A tryptophan on a helix of the target, a TolC family protein, marks this binding site: in the starting model, a 65-residue minibinder meets it with both nonpolar side chains and a hydrogen bond.

Target sequence: MVPTRGNYLVGVGMVWNLISSLRVQQQVQSQQFTSQALQDEYTLVNQRLQAQLALAESKIQNALSNYREAPVQIQAASTAYQQKNVLYTNGLATIVDITQTLYSLNRAEIDRDIANSNVWQALLLKAAATGDLGIFTSEF

Starting binder sequence: SMADQIFEKIIEKARFYAEQGNERARKLLEKAERSYKEVKEGGPPNEVLIELVSELLDLLEEVAQ

The two are predicted to dock like this:
Amino acid sequence: MVPTRGNYLVGVGMVWNLISSLRVQQQVQSQQFTSQALQDEYTLVNQRLQAQLALAESKIQNALSNYREAPVQIQAASTAYQQKNVLYTNGLATIVDITQTLYSLNRAEIDRDIANSNVWQALLLKAAATGDLGIFTSEF
Amino acid sequence: SMADQIFEKIIEKARFYAEQGNERARKLLEKAERSYKEVKEGGPPNEVLIELVSELLDLLEEVAQ
Repeated sequence: MVPTRGNYLVGVGMVWNLISSLRVQQQVQSQQFTSQALQDEYTLVNQRLQAQLALAESKIQNALSNYREAPVQIQAASTAYQQKNVLYTNGLATIVDITQTLYSLNRAEIDRDIANSNVWQALLLKAAATGDLGIFTSEF
Repeated sequence: SMADQIFEKIIEKARFYAEQGNERARKLLEKAERSYKEVKEGGPPNEVLIELVSELLDLLEEVAQ
């Protein structure tokens, strides 16, 4: 089993499955429609799908913002760890000091993995909404 | 690899719509092929795949409307 390097392979797999399934989605069996009530239904369904797309896009932008902030936090924590490590090896800092900076670095890396997973989950939501929109328009 | 399969699917989808004259698909195809070559040379795939998947989803949204 190839070890994963965080959440991105899981997230990519989830989006991959949805993208692949867009080809194989079956069309809802259509019936011929000529009434004004059917036009109103189309408008309502389309409005719901557009709202879902907007929500997914908002979630993508928020998740990307957090993901883009993660390297800054990792760099700051890495620098702090490296500085304390030098002090520790020279007898100028305690084991508690370096352990605290190592914990902060590990937490920043975990937060990046979480942010990455959130990006892929948001892409999954958009992929689902895009598939629903395509099915809807192909019926008309 | 899984990343390779995802790149190949993105390229396949982009080519399908680019051959129909879709300009967004043509640009995505060029970007995906360039990015795939770079990743095969050892570049990390995560940020590249995020961008390509986002652009593919924008394309699918456009063609669904």

All structures and outcomes here come from computation, not from experiment. The binder's helix 3 runs past that tryptophan, Trp120, toward the target's Lys126 and Leu133, while its helix 1 covers the target's Trp16. Each mutant is made from, and compared with, the best design so far, called the baseline. Swaps are always in the binder and are kept only when the mutant ranks better.

What happens when the starting design takes Lys9Tyr, Glu12Asp and Leu49Met?

Result: The mutant ranks worse. In a changed pose, position 9 leaves target Trp16 for Tyr8, Asn116 and Trp120, hydrogen bonding to Asn116 and the Asp113 backbone. Position 49 trades target Val12 and Trp120 for Leu124, and position 12 has no lasting contact either way. The new contacts apparently do not repay the lost ones.

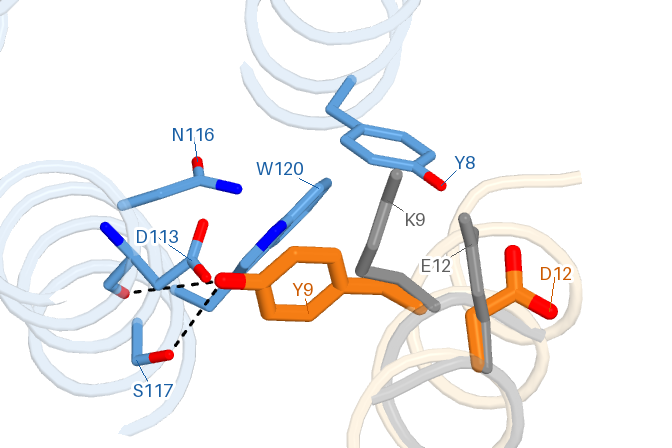
Lys9Tyr and Glu12Asp with target Tyr8, Asn116 and Trp120, showing old side chains in gray, new ones in orange and target residues in blue. The close-ups each come from a single predicted structure, whose polar contacts are dashed; the description keeps to bonds found in a majority of the models.

How does a mutant with Ser54Phe, Leu57Gly and Leu60His fare?

Result: It ranks far worse, and no reliable complex is predicted. The binder's Leu57 lies against target Leu123, Lys126 and Ala127, whereas its Ser54 and Leu60 only graze the surface. Glycine removes that side chain and favors helices poorly, a plausible cause, though the other swaps may contribute.

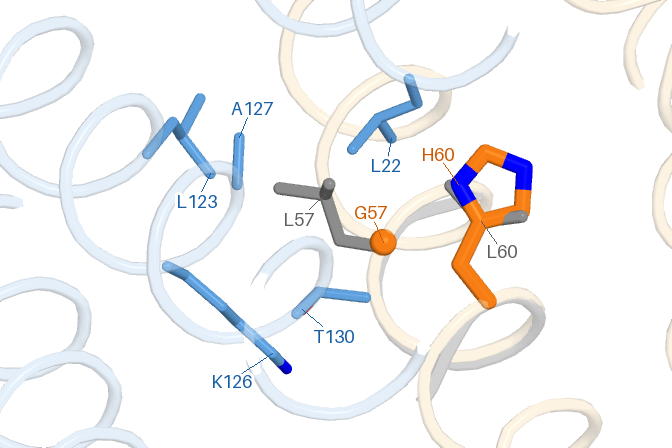
Leu57Gly and Leu60His, overlaid on the baseline pose, with target Leu22, Leu123 and Lys126.

What do Gln5Met, Ile6Tyr and Ala64Ser do together?

Result: This mutant ranks better and becomes the baseline. The binder's Tyr6 keeps isoleucine's contacts with target Val12 and Trp16 and adds Gly13, whose lack of a side chain may leave room for a ring. Position 5 lets go of target Trp16. Position 64 moves to target Val24, giving up Leu133 and a backbone hydrogen bond to Thr137. Elsewhere, binder Met2, Leu49 and Leu56 gain target Leu9, Tyr8 and Trp16, respectively. Broader nonpolar coverage may explain the gain, but no swap can be credited alone.

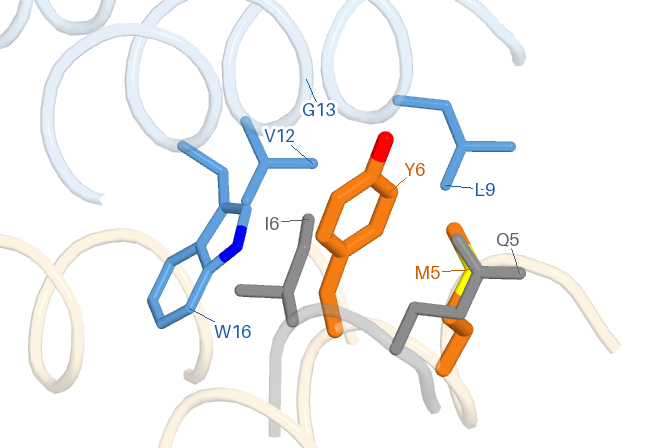
Ile6Tyr and Gln5Met with target Leu9, Val12, Gly13 and Trp16.

How does this baseline respond to Lys9Phe, Phe16Leu and Leu49Phe?

Result: The ranking is far worse, with the binder's placement uncertain. In the baseline, binder Lys9 meets target Trp16, binder Phe16 meets target Gln25, and binder Leu49 sits against target Tyr8 and Trp120. A rigid ring at 49 may fit poorly beside those aromatics.

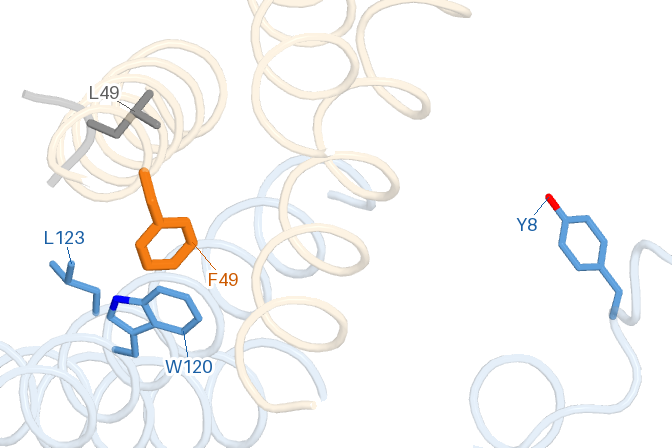
Leu49Phe with target Tyr8, Trp120 and Leu123.

What is the effect of Leu57Gln with Asp58Ser?

Result: The pair ranks far worse and yields no dependable pose. Glutamine puts a polar amide where leucine covers target Ile19, Leu123, Lys126 and Ala127. Serine removes a negative charge near target Glu57, but also the salt bridge to target Lys126. Any relief from repulsion seems outweighed.

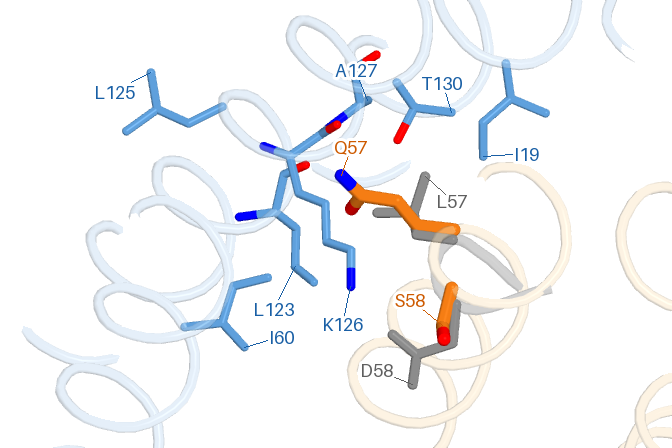
Leu57Gln and Asp58Ser, overlaid on the baseline pose, with target Ile19, Leu123 and Lys126.

Where do Leu49Trp, Ile50Leu and Leu60Phe place the design?

Result: It ranks far worse, without a trustworthy docking. The original side chains touch target Tyr8 and Trp120 from position 49, Val119 and Trp120 from 50, and Ile19 and Leu22 from 60. All the replacements are hydrophobic, which suggests that size and shape matter too.

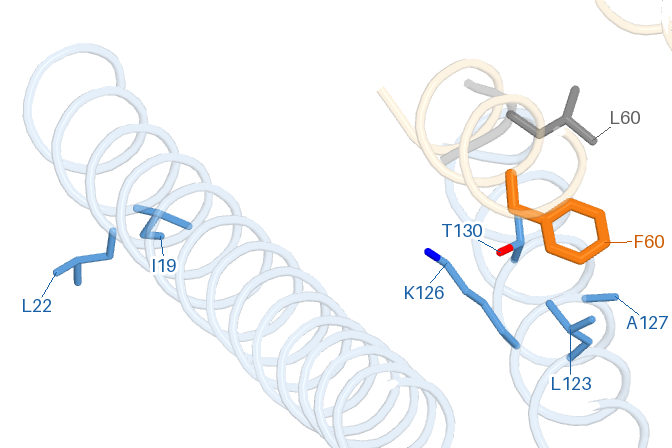
Leu60Phe with target Ile19, Leu22 and Thr130.

What follows from Val63Asp and Ser64Glu, at the end of helix 3?

Result: The mutant ranks far worse, and its pose is unresolved. Both original residues touch target Val24. Neighboring carboxylates would be costly to shield from water against that nonpolar side chain and might also repel each other.

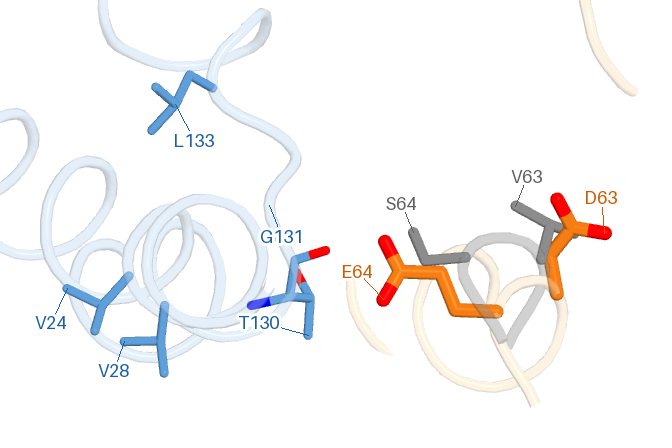
Ser64Glu and Val63Asp with target Val24, Val28 and Leu133.

How do Tyr6Met, Ile50Leu and Leu57Tyr compare with the baseline?

Result: They rank far worse, leaving no credible complex to inspect. The binder loses its ring over target Val12, Gly13 and Trp16, changes its branching beside target Trp120, and adds bulk facing target Ala127. Any of these could spoil the fit.

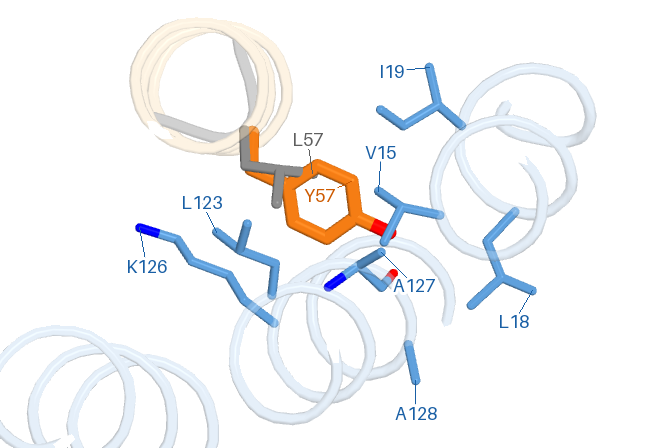
Leu57Tyr, overlaid on the baseline pose, with target Ile19, Leu123 and Ala127.

What if the swaps are Glu47Val and Leu49Ser?

Result: The design ranks far worse and cannot be placed with confidence. Valine cannot make the glutamate's hydrogen bond to target Tyr67, and serine is probably too small and polar to replace leucine against target Tyr8 and Trp120.

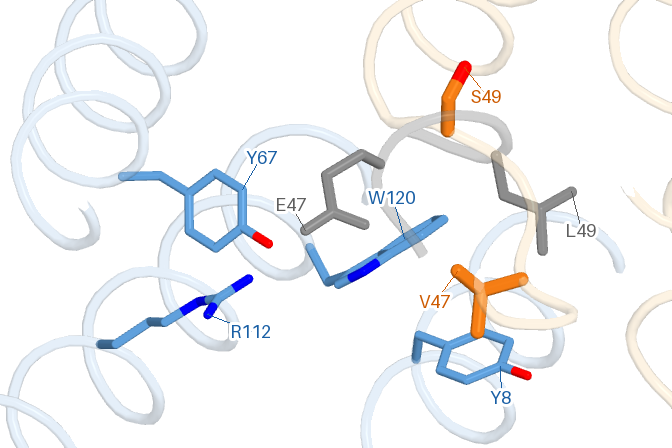
Glu47Val and Leu49Ser, overlaid on the baseline pose, with target Tyr8, Tyr67 and Trp120.

What comes of pairing Gln20Arg with Ser54Tyr?

Result: A far worse ranking follows, with no settled pose. Lost contacts do not explain it, since binder Gln20 has no consistent partner and binder Ser54 only brushes target Leu123. Tyrosine may simply be too large there.

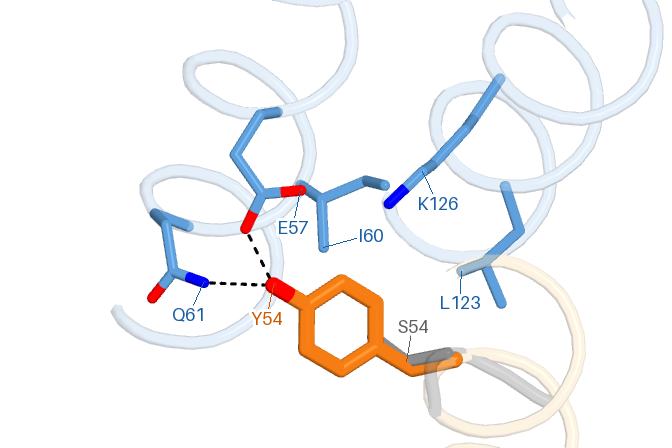
Ser54Tyr with target Glu57, Ile60, Leu123 and Lys126.

How do Asn46Lys and Ile50Val affect the ranking?

Result: It is far worse, and the complex becomes uncertain. The binder's Asn46 rests on target Tyr8 and hydrogen bonds to Tyr67, Asn116 and Trp120. Its amide both donates and accepts hydrogen bonds, while lysine only donates, so that network probably breaks. Valine also trims the side chain facing target Val119.

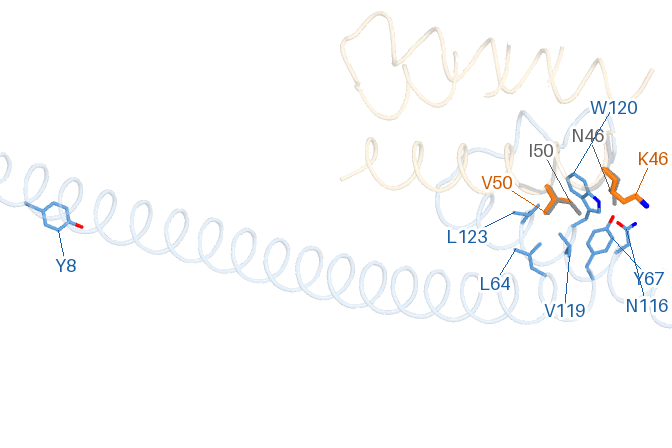
Ile50Val and Asn46Lys with target Tyr67, Asn116, Val119 and Trp120.

What do Lys9Thr, Val63Leu and Gln65Tyr bring?

Result: The mutant ranks far worse. Its Tyr65 keeps target Leu133 and adds a hydrogen bond to Gln50, but the pose shifts. Position 9 moves from target Trp16 to Leu124, position 63 loses target Val24, and binder Met2 loses target Leu9. Binder Tyr6 leaves target Val12 and Gly13 for Gln121 and Trp120, which binder Ala3 now also touches. Displacing helix 1 seems to cost more than these contacts return.

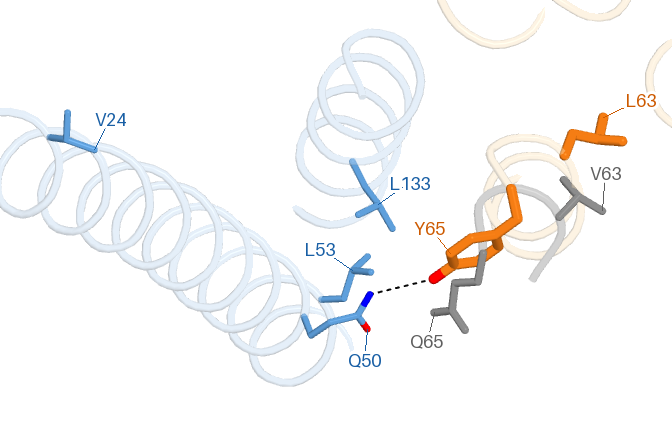
Gln65Tyr and Val63Leu with target Val24, Gln50 and Leu133.

How does the binder do with Pro45Ser, Leu60Glu and Glu61Asp?

Result: It ranks far worse, with no reliable arrangement on the target. Serine replaces the proline against target Tyr8, and glutamate brings charge to target Ile19 and Leu22. The shorter aspartate may struggle to keep position 61's contact with target Leu53 and salt bridge to Lys126.

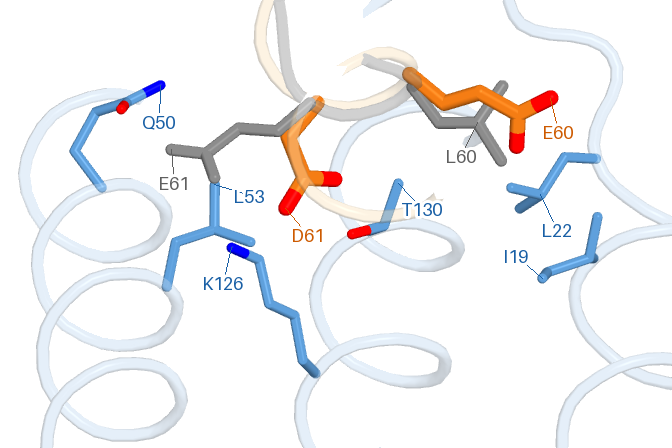
Leu60Glu and Glu61Asp, overlaid on the baseline pose, with target Ile19, Leu22, Leu53 and Lys126.

What about Lys9Leu together with Ser64Ile?

Result: This pair ranks far worse, and the pose is in doubt. The old contacts, with target Trp16 and Val24 respectively, offer no clear reason, since both partners are hydrophobic. Perhaps lysine's long, charged side chain suits the tryptophan ring, or isoleucine, branched close to the backbone, fits the helix end poorly.

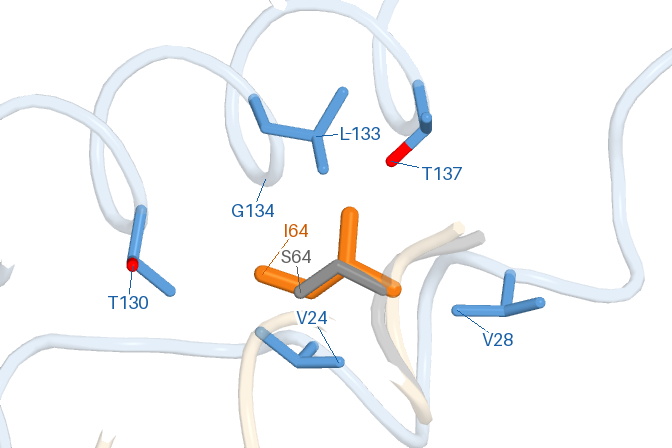
Ser64Ile, overlaid on the baseline pose, with target Val24, Thr130 and Leu133.

Where does a mutant carrying Asn46Glu and Ile50Pro rank?

Result: Far worse than the baseline, and without a convincing pose. A charged glutamate cannot donate hydrogen bonds as asparagine can among target Tyr67, Asn116 and Trp120. Proline likely distorts helix 3 where isoleucine meets target Val119 and Trp120.

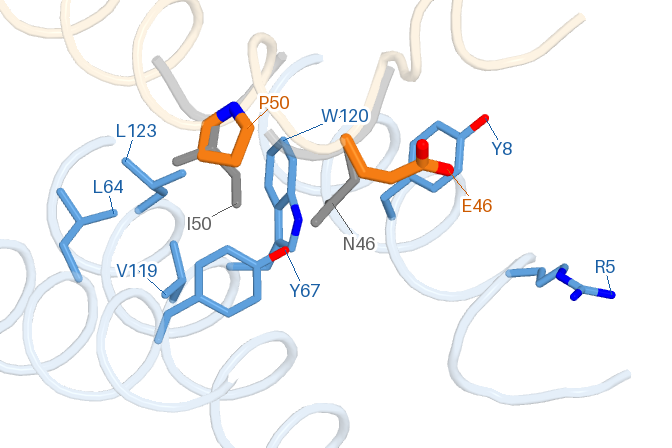
Asn46Glu and Ile50Pro, overlaid on the baseline pose, with target Tyr67, Val119 and Trp120.

What changes with Tyr17Phe, Pro45Lys and Leu56Phe?

Result: The design ranks worse. None of the new side chains holds a contact, so position 17 loses target Gln25, position 45 loses target Tyr8, and position 56 loses target Trp16 and Ile19. Binder Tyr6 and Val63 also part from target Trp16 and Val24, respectively, suggesting a wider loosening.

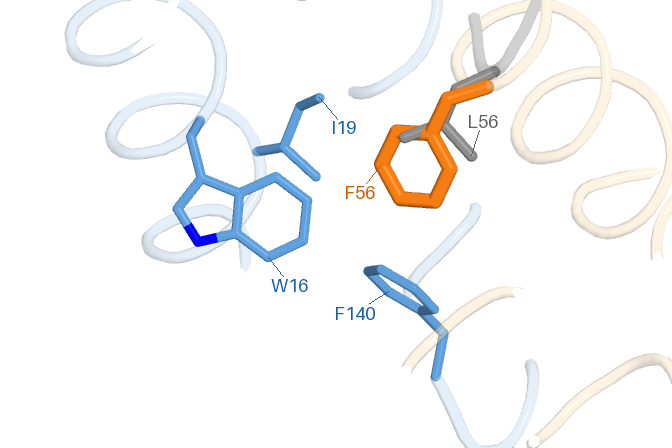
Leu56Phe with target Trp16, Ile19 and Phe140.

How do Val63Gln and Ser64Leu fare?

Result: They rank better, and both join the baseline. The two positions give up target Val24. Binder Gln63 finds no regular partner, but binder Leu64 settles against target Thr130, Leu133 and Gly134. Covering that largely nonpolar patch probably drives the gain, even though binder Leu57 loses target Leu123, but neither swap is tested alone. The earlier isoleucine at 64 has a different shape and comes with Lys9Leu, so it is no clean comparison.

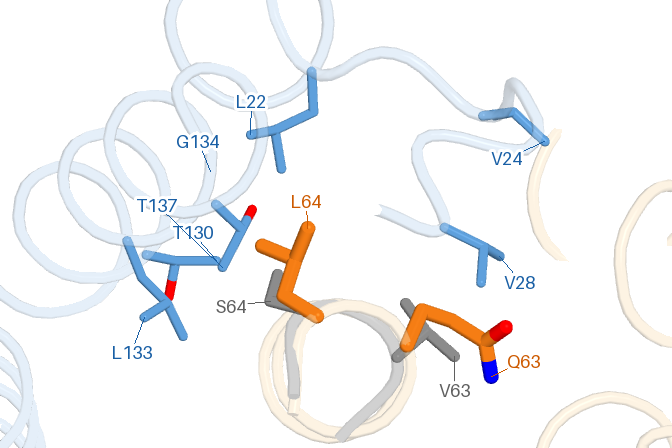
Ser64Leu and Val63Gln with target Val24, Thr130, Leu133 and Gly134.

What do Phe16Ile and Asn46Met do to this baseline?

Result: The mutant ranks far worse, with no dependable placement. Binder Phe16 has no persistent target contact here, though it may support the fold. Methionine lacks the amide that bonds to target Tyr67, Asn116 and Trp120, making position 46 the likelier cause.

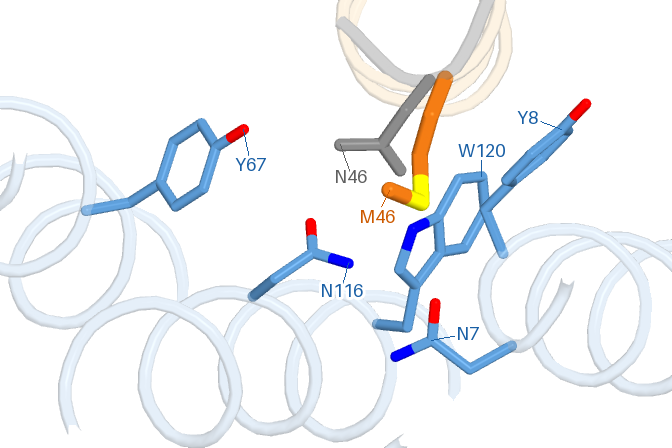
Asn46Met, overlaid on the baseline pose, with target Tyr8, Tyr67, Asn116 and Trp120.

What is the outcome of Phe16Lys, Leu60Gln and Leu64Glu?

Result: Together they rank far worse, and no clear pose emerges. Glutamine replaces the leucine on target Ile19 and Leu22, and glutamate the one on target Thr130, Leu133 and Gly134. Polar groups probably suit neither patch, and lysine at 16 could disturb the binder itself.

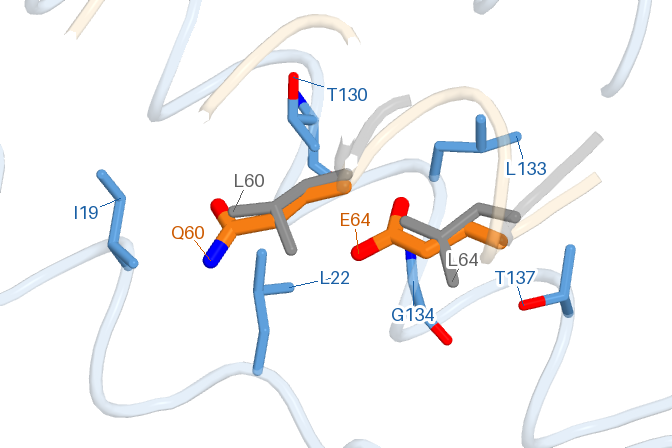
Leu64Glu and Leu60Gln, overlaid on the baseline pose, with target Ile19, Leu22, Thr130 and Leu133.

The best design overall ranks better than the start and has a confidently predicted interface. It carries Gln5Met, Ile6Tyr, Val63Gln and Ala64Leu, the last reached by way of serine.

Final binder sequence: SMADMYFEKIIEKARFYAEQGNERARKLLEKAERSYKEVKEGGPPNEVLIELVSELLDLLEEQLQ

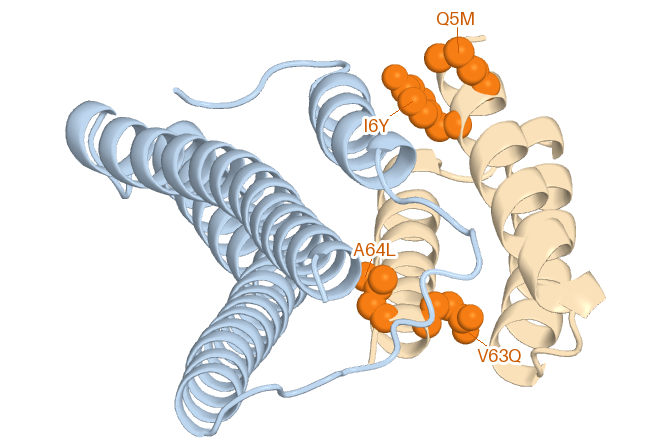
The final complex, with the target pale blue, the binder pale orange and side chains that differ from the start as orange spheres.

The predictions favor a binder whose helix 3 presents an aliphatic stripe: Leu49, Ile50 and Val53 around target Trp120; Leu56, Leu57 and Leu60 around target Ile19; and Leu64 against target Leu133. Polar anchors accompany it. The binder's Asn46 supplies an amide to target Tyr67, Asn116 and Trp120, its Glu47 bonds to target Tyr67, and its Asp58 and Glu61 pair with target Lys126. Proline at 45 rests on target Tyr8, while tyrosine at 6 and lysine at 9 cover target Trp16 from helix 1.

The predictions disfavor mutants that replace the binder's Asn46, Ile50 or Lys9, put polar side chains at 49, 57 or 60, place acids at 63 or 64, or add aromatic bulk at 49, 54, 56, 57 or 60. Because every mutant combines swaps, each of these single-position preferences remains an inference.